# Swap by swap: a minibinder on a nucleotidyltransferase domain

Our target is the nucleotidyltransferase domain-containing protein from a Chloroflexaceae bacterium.

Target sequence: MMVQVQYNFEYILAQNKALRPPLQEQRRARRARYDEARQLARDGAALLKAQFGIERVLLVGSLLHFEQFRLNSNINLAVWGLNSRDYVRAAHALQRFGSDILFDLGMMEQADPYLQMALEIEGLEL

Starting minibinder, 69 residues: MRKSEKLRILFERWLEARARGDPEARRFSAILARIAESFYGGPFPRYPRGRSLEEAFRRLVEEYAREER

A model of the two together, with the target as the first chain:
């Protein structure tokens, strides 16, 4: 039988080249999920405004910038005017979109004043 | 309140905390650095030795206010 070590090395090289996706494809997959998450954020804001009477919704966190976004990133929404008694119901309503991308919902009135300022500087009004 | 005014307040709070030796100074500087990275569109620029973080954040506050107008 032929030299097993030589055959295995050539197989490994061929497998590695054929099985590794290009960096462009990895970036495009992350971009696609980023764009999906941004649309879900807009839809979630609309739901909060329509169903809970929320006037202001702020997108915060890594979804603000593609370069910070990761495939396991959550959609972080900060809101004004959500009664704390409604928090669980609002969080559950956001998850009804059926996506595997999770929402994190924060009530802005519960953040300390300097955190509020930072979020308002960096956040995107939805 | 305008975003530039909020940023100036955060900068002033950082200076005050640093002068007192308050551990909160690290929190404020981290917030300012994140805002700088967002504003400049990438990693916060490295500075030559001898330049201060205070000079960098003061420039951020000034440039942010200029762009807001």
């Amino acid at each position: 039988m032929m030299v097993q070590v030589q055959y295995n090395f050539e197989y490994i090289l061929a497998q590695n080249k054929a099985l590794r996706p290009p960096l462009q494809e990895q970036r495009r997959a992350r971009r696609a999920r980023y764009d999906e998450a941004r649309q879900l954020a807009r839809d979630g804001a609309a739901l909060l405004k329509a169903q809970f009477g929320i006037e202001r919704v702020l997108l915060v966190g890594s979804l603000l910038h593609f370069e910070q976004f990761r495939l396991n990133s959550n959609i972080n929404l900060a809101v004004w005017g959500l009664n704390s008694r409604d928090y669980v119901r609002a969080a559950h309503a956001l998850q009804r979109f059926g996506s595997d991308i999770l929402f994190d919902l924060g009530m802005m009135e519960q953040a300390d004043p300097y955190l509020q300022m930072a979020l308002e500087i960096e956040g995107l009004e939805l | 309140m305008r975003k530039s005014e909020k940023l100036r307040i955060l900068f002033e709070r950082w200076l005050e905390a640093r002068a007192r030796g308050d551990p909160e100074a690290r929190r404020f500087s981290a917030i300012l650095a994140r805002i700088a990275e967002s504003f400049y569109g990438g990693p916060f620029p490295r500075y030559p030795r001898g330049r201060s973080l205070e000079e960098a954040f003061r420039r951020l506050v000034e440039e942010y206010a200029r762009e807001e107008r």

Everything you will hear is computed: the structures are models, and each verdict comes from how a structure prediction model rates the interface, not from a lab measurement.

## Trial 1: Leu7→Ala

The starting design is our first running best. Leu7 sits on the binder's helix 1, where its side chain packs against the target's Ile121. The swap trims it to alanine. Make your guess.

This one is predicted to be harmful. Ala7 makes only slight contact with Ile121, and a new hydrogen bond from the binder's Lys3 side chain to the backbone of Ile121 does not make up for it. The likely reason is size: alanine offers a greasy neighbor much less surface. The running best stays as it was.

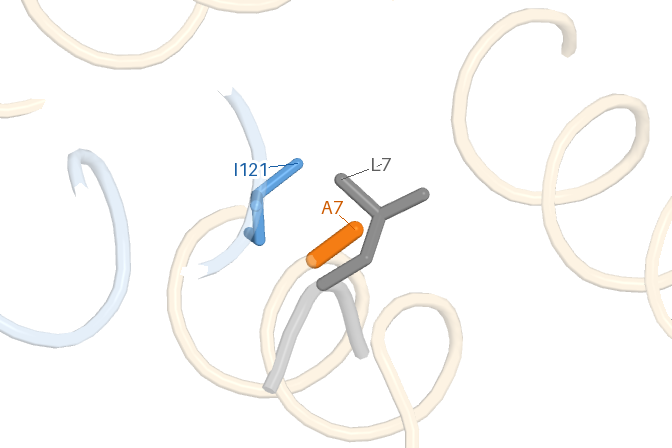
Leu7→Ala in close-up, with the old side chain in gray, the new one in orange and the target's Ile121 in blue. Each close-up shows one of several predicted models, with close polar atoms joined by dashes; a bond that most other predictions lack is treated as absent in the text.

## Trial 2: Tyr64→Lys with Glu67→Ala

Now two swaps on helix 3, again on the starting design. Tyr64 packs on the target's Ile121; Glu67 has no steady contact with the target. Tyrosine becomes lysine, and glutamate becomes alanine.

Together they are predicted to bind far more weakly. Lys64 hardly meets Ile121, and Ala67 touches nothing steadily. Elsewhere, the binder's Leu7 loses its packing on Ile121 and Arg34 loses its salt bridge with the target's Glu122. A charged lysine is probably a poor partner for isoleucine, but the pair cannot be split into separate effects. Neither swap is kept.

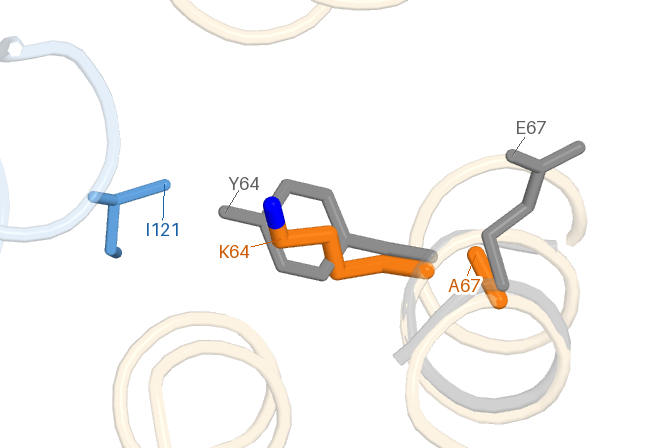
Tyr64→Lys and Glu67→Ala near the target's Ile121, with the old binder laid onto the new pose.

## Trial 3: Arg13→Met

Back to helix 1 of the starting design. Arg13 both hydrogen-bonds to the target's Tyr114 and packs against it. Methionine is also long, but it has no charge.

The swap is predicted to be severely damaging. The model no longer places the binder with any confidence, so there are no new contacts to interpret. One reasonable inference is that methionine can offer packing but cannot replace arginine's side-chain hydrogen bond. Arg13 stays.

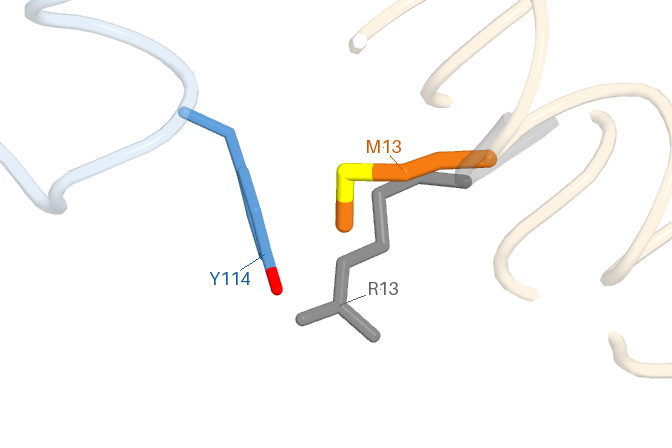
Arg13→Met in close-up, with the target's Tyr114.

## Trial 4: Leu10→Glu with Arg13→Gln

Here are two helix 1 swaps at once. Leu10 packs on three target residues, Tyr114, Met117 and Ala118. Arg13 bonds to and packs on Tyr114. They become glutamate and glutamine.

The double swap is predicted to be severely harmful, and again the binder has no trustworthy placement. Putting a negative charge where leucine met mostly nonpolar side chains is a plausible cause. Still, Arg13 changed too, so the blame is shared. The starting design remains the running best.

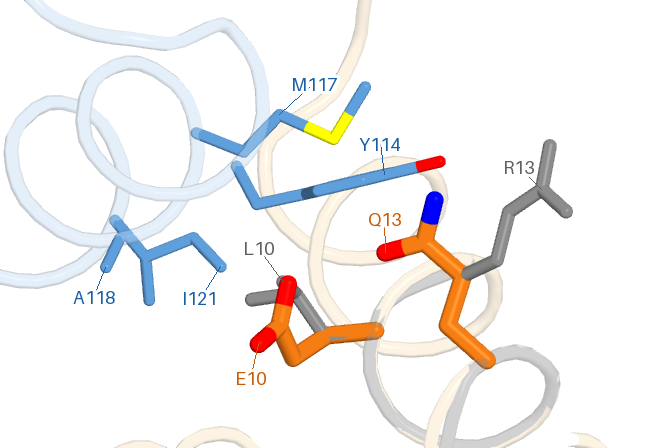
Leu10→Glu and Arg13→Gln near the target's Tyr114, Met117, Ala118 and Ile121, with the variant laid onto the earlier design's pose.

## Trial 5: Leu10→Met

The same leucine now changes alone, and gently. Leu10, packed on Tyr114, Met117 and Ala118 of the target, becomes methionine, another nonpolar residue.

Gentle or not, it is predicted to bind far more weakly. Met10 still packs on Met117 and Ala118, but the contact with Tyr114 is gone. Leucine's shape may simply suit this spot better, though one lost contact hardly explains so large a drop. Leu10 is retained.

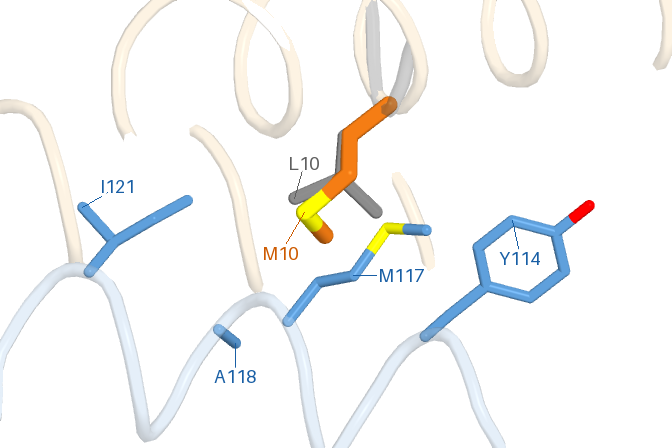
Leu10→Met near the target's Tyr114, Met117, Ala118 and Ile121, with the old binder laid onto the new pose.

## Trial 6: Lys6→Ala with Tyr64→Trp

On helix 1, Lys6 packs on the target's Met117, Glu120 and Ile121 and forms a salt bridge with Glu120. On helix 3, Tyr64 packs on Ile121. The swaps give alanine at 6 and tryptophan at 64.

The combination is predicted to be severely damaging, with neither new side chain confidently placed. Alanine cannot form a salt bridge, which probably hurts, but this trial alone cannot separate the two positions. Both swaps are dropped.

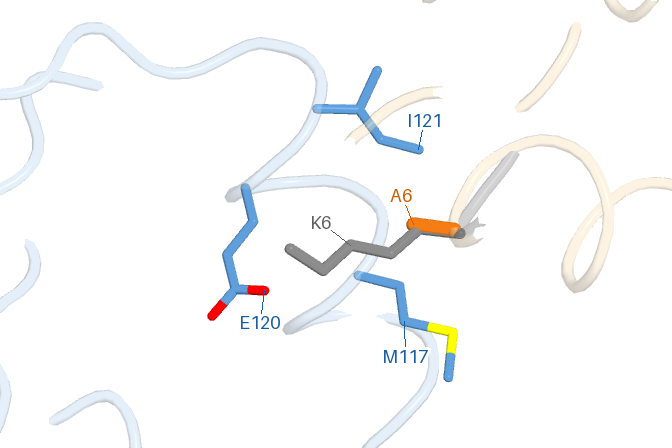
Lys6→Ala near the target's Met117, Glu120 and Ile121, with the variant laid onto the earlier design's pose.

## Trial 7: Ile9→Arg with Arg34→His

Next comes a pair spanning two helices. Ile9, on helix 1, packs on the target's Met117. Arg34, on helix 2, packs on Glu122 and forms a salt bridge with it. Isoleucine becomes arginine; arginine becomes histidine.

The pair is predicted to be severely harmful, and the model cannot settle on a pose. Placing a charge against nonpolar Met117 may be part of the trouble, and so may weakening the charge that faces Glu122. Which matters more is unknown. The running best is unchanged.

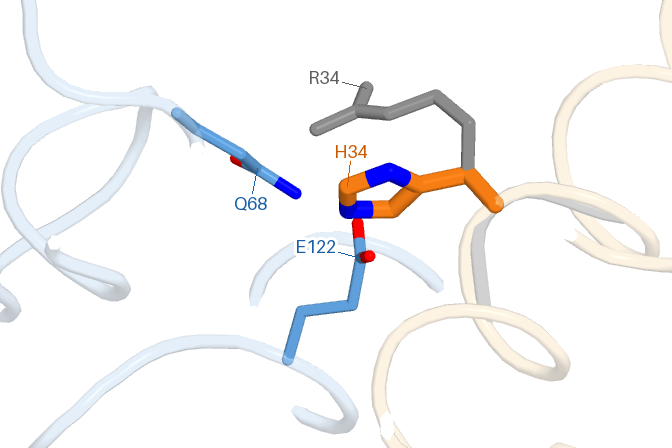
Arg34→His near the target's Gln68 and Glu122, with the variant laid onto the earlier design's pose.

## Trial 8: Lys6→Ile

Lys6 returns, this time by itself. In the running best it packs on Met117, Glu120 and Ile121 of the target and pairs its charge with Glu120. Isoleucine is bulky and greasy, and two of those three neighbors are greasy as well.

Even so, the swap is predicted to bind far more weakly, without a reliable pose. The simplest inference is that Glu120 needs a positive partner, which isoleucine cannot be. Lys6 stays.

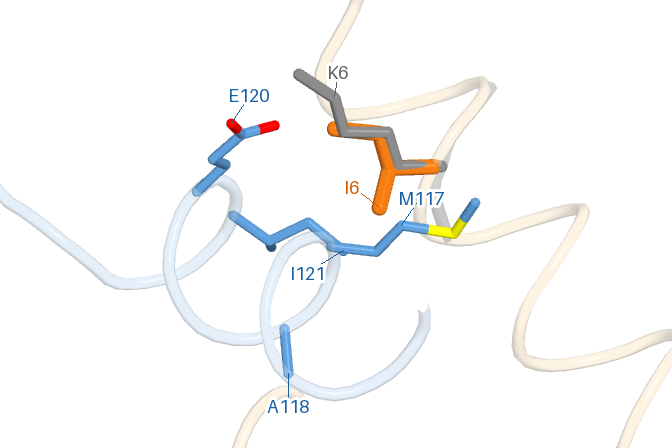
Lys6→Ile near the target's Met117, Ala118, Glu120 and Ile121, with the variant laid onto the earlier design's pose.

## Trial 9: Leu7→Asp

Leu7, the helix 1 residue packed on the target's Ile121, now becomes aspartate: smaller, and negatively charged.

This is predicted to be severely damaging, a heavier loss than alanine caused at the same position. No dependable pose remains. Alanine was merely small; aspartate also brings a charge to a greasy contact, which likely accounts for the difference. Leu7 is kept.

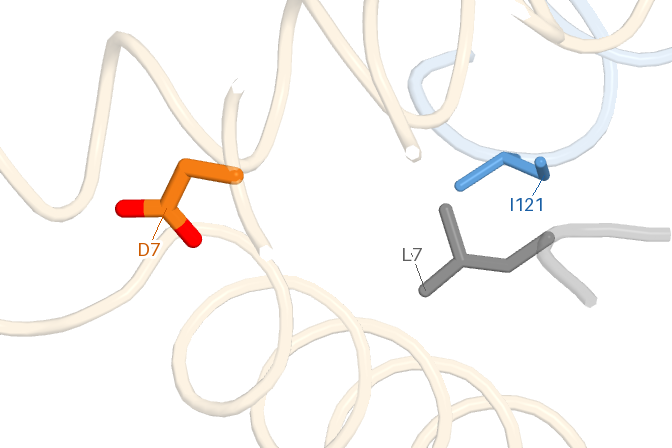
Leu7→Asp near the target's Ile121, with the variant laid onto the earlier design's pose.

## Trial 10: Lys6→Thr

Position 6 once more. The lysine with the salt bridge to the target's Glu120, and packing on Met117, Glu120 and Ile121, becomes threonine, which is short, polar and uncharged.

It is predicted to be severely harmful, and the interface again lacks a confident model. Isoleucine and threonine differ in polarity, but both lack a positive charge, so the missing charge is the likely common thread. The starting design is still the running best.

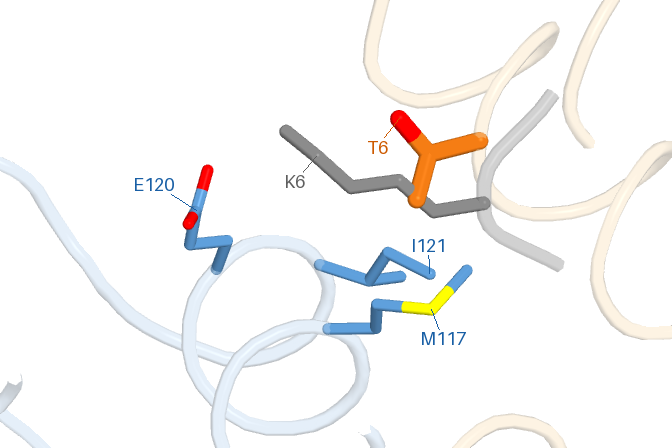
Lys6→Thr in close-up, with the target's Met117, Glu120 and Ile121.

## Trial 11: Ile31→Leu with Tyr64→Leu

On helix 2, Ile31 only grazes the target's Ala118. On helix 3, Tyr64 packs on Ile121. Both become leucine.

The pair is predicted to be helpful, so both leucines carry forward. Leu31 now packs on the target's Tyr114 and Ala118, while Leu64 has just a light touch on Ile121. The binder's Lys3 side chain also gains a hydrogen bond to the backbone of Ile121. The new nonpolar packing at 31 is a natural explanation, but the swaps came together and the credit cannot be divided.

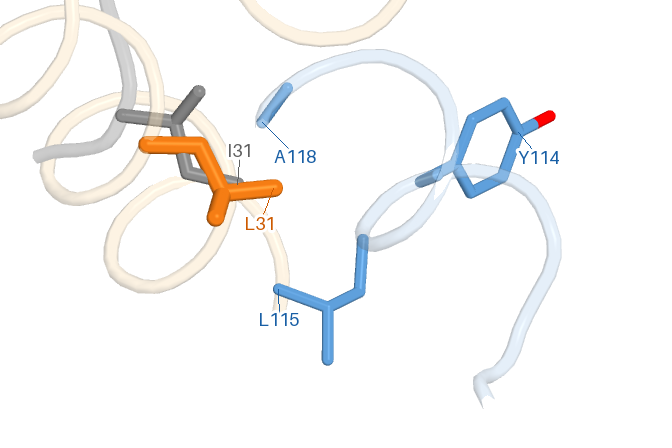
Ile31→Leu in close-up, with the target's Tyr114, Leu115 and Ala118.

## Trial 12: Lys3→Glu with Lys6→Tyr

The running best now carries Leu31 and Leu64. On its helix 1, Lys3 packs on the target's Ile121 and hydrogen-bonds to that residue's backbone; Lys6 keeps its salt bridge with Glu120 and its packing on Met117, Glu120 and Ile121. The swaps bring in glutamate and tyrosine.

Together they are predicted to bind far more weakly, with no trusted pose. Tyrosine, like the earlier replacements at 6, cannot supply the positive charge. What Lys3→Glu adds to the damage is unresolved. Both lysines remain.

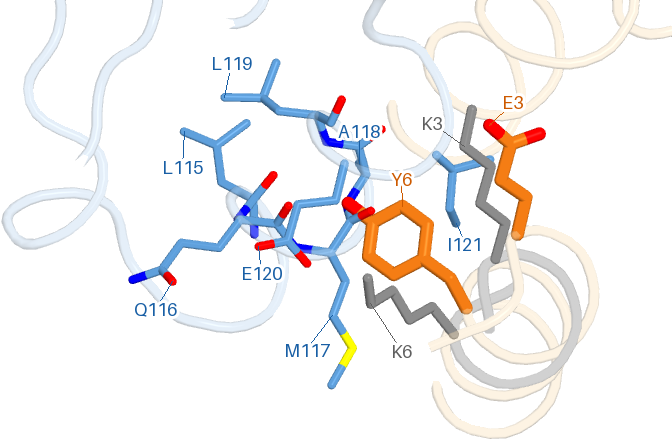
Lys3→Glu and Lys6→Tyr near the target's helix residues Leu115 to Ile121, with the variant laid onto the earlier design's pose.

## Trial 13: Ile9→Gln

Ile9, packed on the target's Met117 from helix 1, becomes glutamine in the running best: polar, but uncharged.

The swap is predicted to be harmful. Curiously, Gln9 still packs on Met117, and the backbone of the binder's Glu37 even gains a hydrogen bond to the target's Gln68. The contacts therefore do not explain the loss; a polar group beside nonpolar methionine is a tentative reason. Ile9 stays.

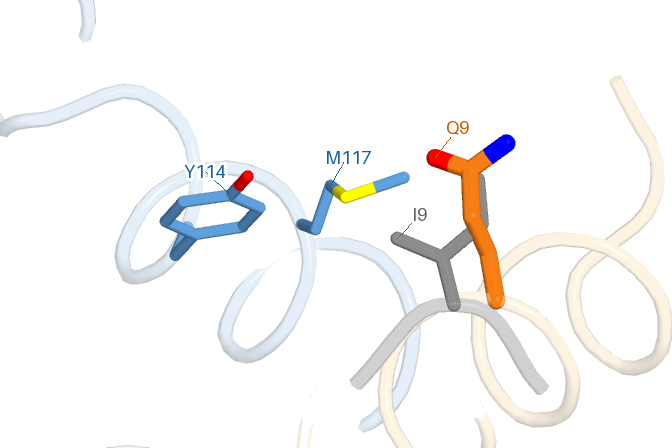
Ile9→Gln in close-up, with the target's Tyr114 and Met117.

## Trial 14: Arg34→Leu

Arg34 on helix 2 packs on the target's Glu122 and forms a salt bridge with it. Here it changes alone, to leucine.

This is predicted to be damaging. Leu34 scarcely meets Glu122, although the Glu37 backbone again picks up a hydrogen bond to Gln68. Leucine has no charge to offer a glutamate, which is probably the core of the problem. The running best keeps Arg34.

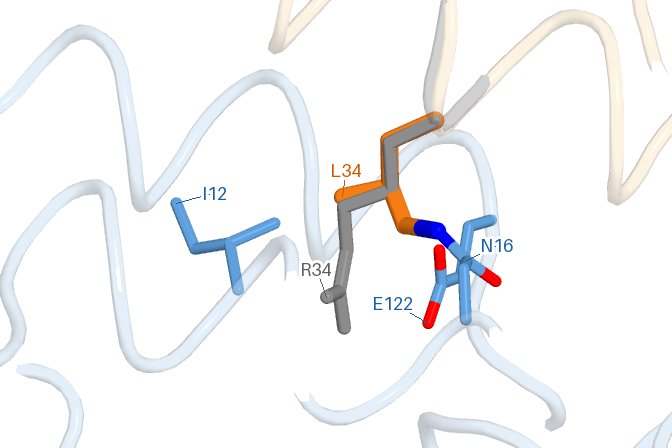
Arg34→Leu near the target's Ile12, Asn16 and Glu122, with the old binder laid onto the new pose.

## Trial 15: Arg34→Lys with Leu64→Trp

Arg34, with its salt bridge to the target's Glu122, becomes lysine, which keeps the positive charge. Leu64, lightly touching Ile121 from helix 3, becomes tryptophan.

The pair is predicted to bind more weakly. Lys34 hydrogen-bonds to Gln68 instead of engaging Glu122, while Trp64 does pack on Ile121. Losing the Glu122 pairing may outweigh that extra packing, but the two effects are not isolated. Neither swap is adopted.

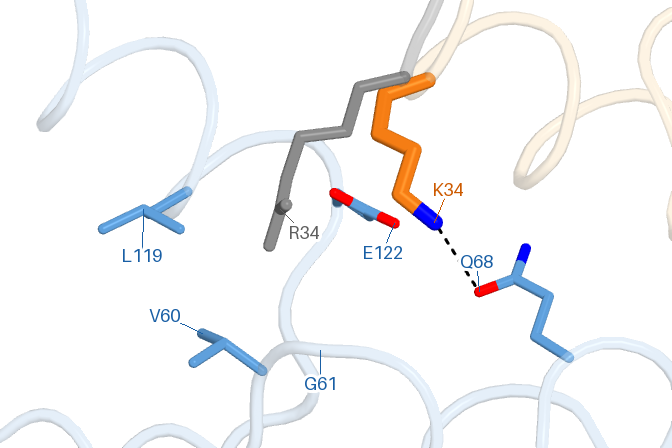
Arg34→Lys in close-up, with the target's Val60, Gly61, Gln68, Leu119 and Glu122.

## Trial 16: Arg27→Tyr

Arg27, on helix 2, forms a salt bridge with the target's Asp112. Tyrosine would give up that charge for an aromatic ring with a hydroxyl.

The swap is predicted to be advantageous, and Tyr27 joins Leu31 and Leu64 in the running best. It hydrogen-bonds to Asp112 and packs on it. The Glu37 backbone bonds to Gln68, while the Ser38 side chain loses its hydrogen bond to His65. The aromatic side chain probably contributes packing that the arginine lacked.

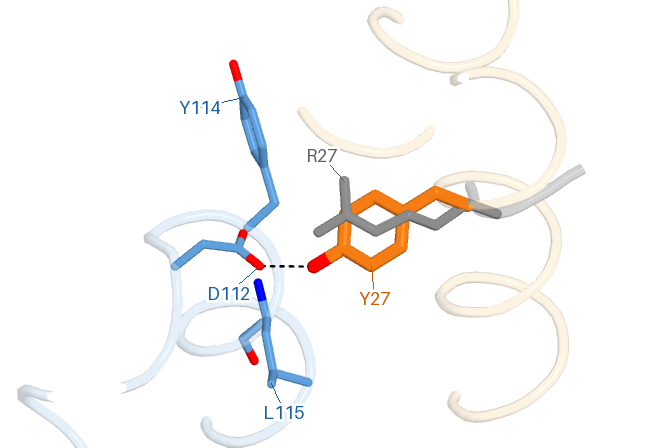
Arg27→Tyr in close-up, with the target's Asp112, Tyr114 and Leu115.

## Trial 17: Tyr27→Phe

The new Tyr27, bonded to and packed on the target's Asp112, becomes phenylalanine. The ring stays; the hydroxyl goes.

This swap is predicted to be harmless, with next to no change. Phe27 gives up the hydrogen bond but packs on both Asp112 and Tyr114. The aromatic ring, then, seems to matter more here than the hydroxyl. With nothing gained, the running best keeps Tyr27.

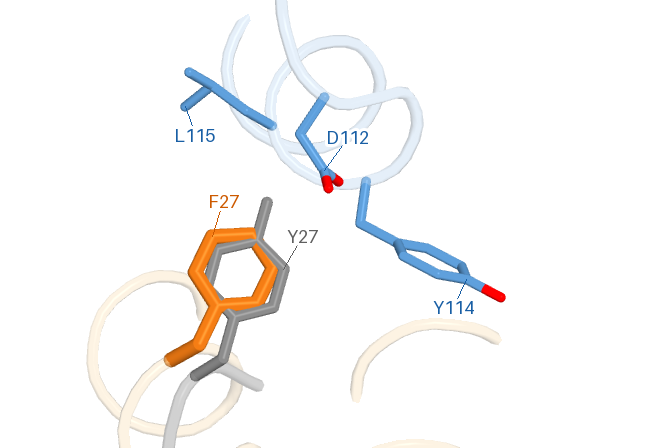
Tyr27→Phe in close-up, with the target's Asp112, Tyr114 and Leu115.

## The final design

The overall best is the design from trial 16, the starting sequence with Arg27→Tyr, Ile31→Leu and Tyr64→Leu. It is predicted to bind far more tightly than the start, with a confidently modelled interface.

Final sequence: MRKSEKLRILFERWLEARARGDPEARYFSALLARIAESFYGGPFPRYPRGRSLEEAFRRLVEELAREER

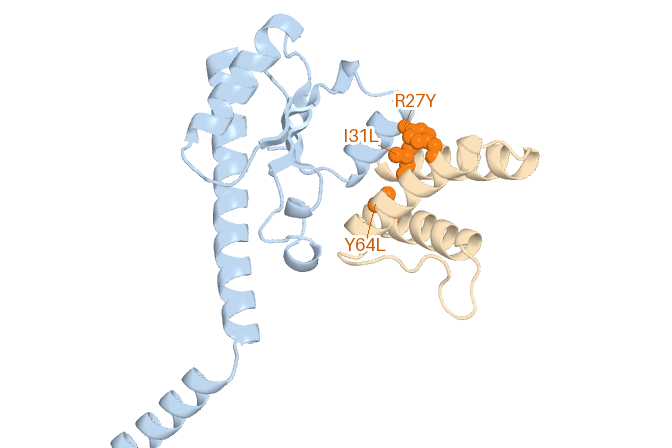
The whole final complex, with the target in pale blue, the binder in pale orange and the side chains that differ from the start as orange spheres.

## What this target wants from a binder

The predictions favor a helix 1 that presents nonpolar and positive side chains side by side. Position 7 wants a sizeable greasy residue against the target's Ile121; shrinking it hurts, and adding a negative charge hurts more. Position 10 wants leucine specifically, since even methionine falls far short. Position 9 favors isoleucine over glutamine beside Met117. Position 6 wants a positive charge for Glu120: neither isoleucine nor threonine can stand in for lysine. Position 13 wants arginine for Tyr114, and methionine is a poor substitute.

On helix 2, arginine at 34 suits Glu122. Leucine there is predicted to be harmful, and lysine did no better in a trial that also changed position 64. Position 27 favors an aromatic ring near Asp112, with or without the hydroxyl. Leucine at 31 looks promising against Tyr114 and Ala118, though it arrived together with Leu64 and was never tested alone. That same pair suggests that position 64 can do without close packing on Ile121.

What to avoid, then, is negative charge on the greasy face of helix 1, and the loss of the positive charges that meet Glu120 and Glu122. Remember, too, that a contact kept is no guarantee: Gln9 held on to Met117 and was still predicted to bind more weakly.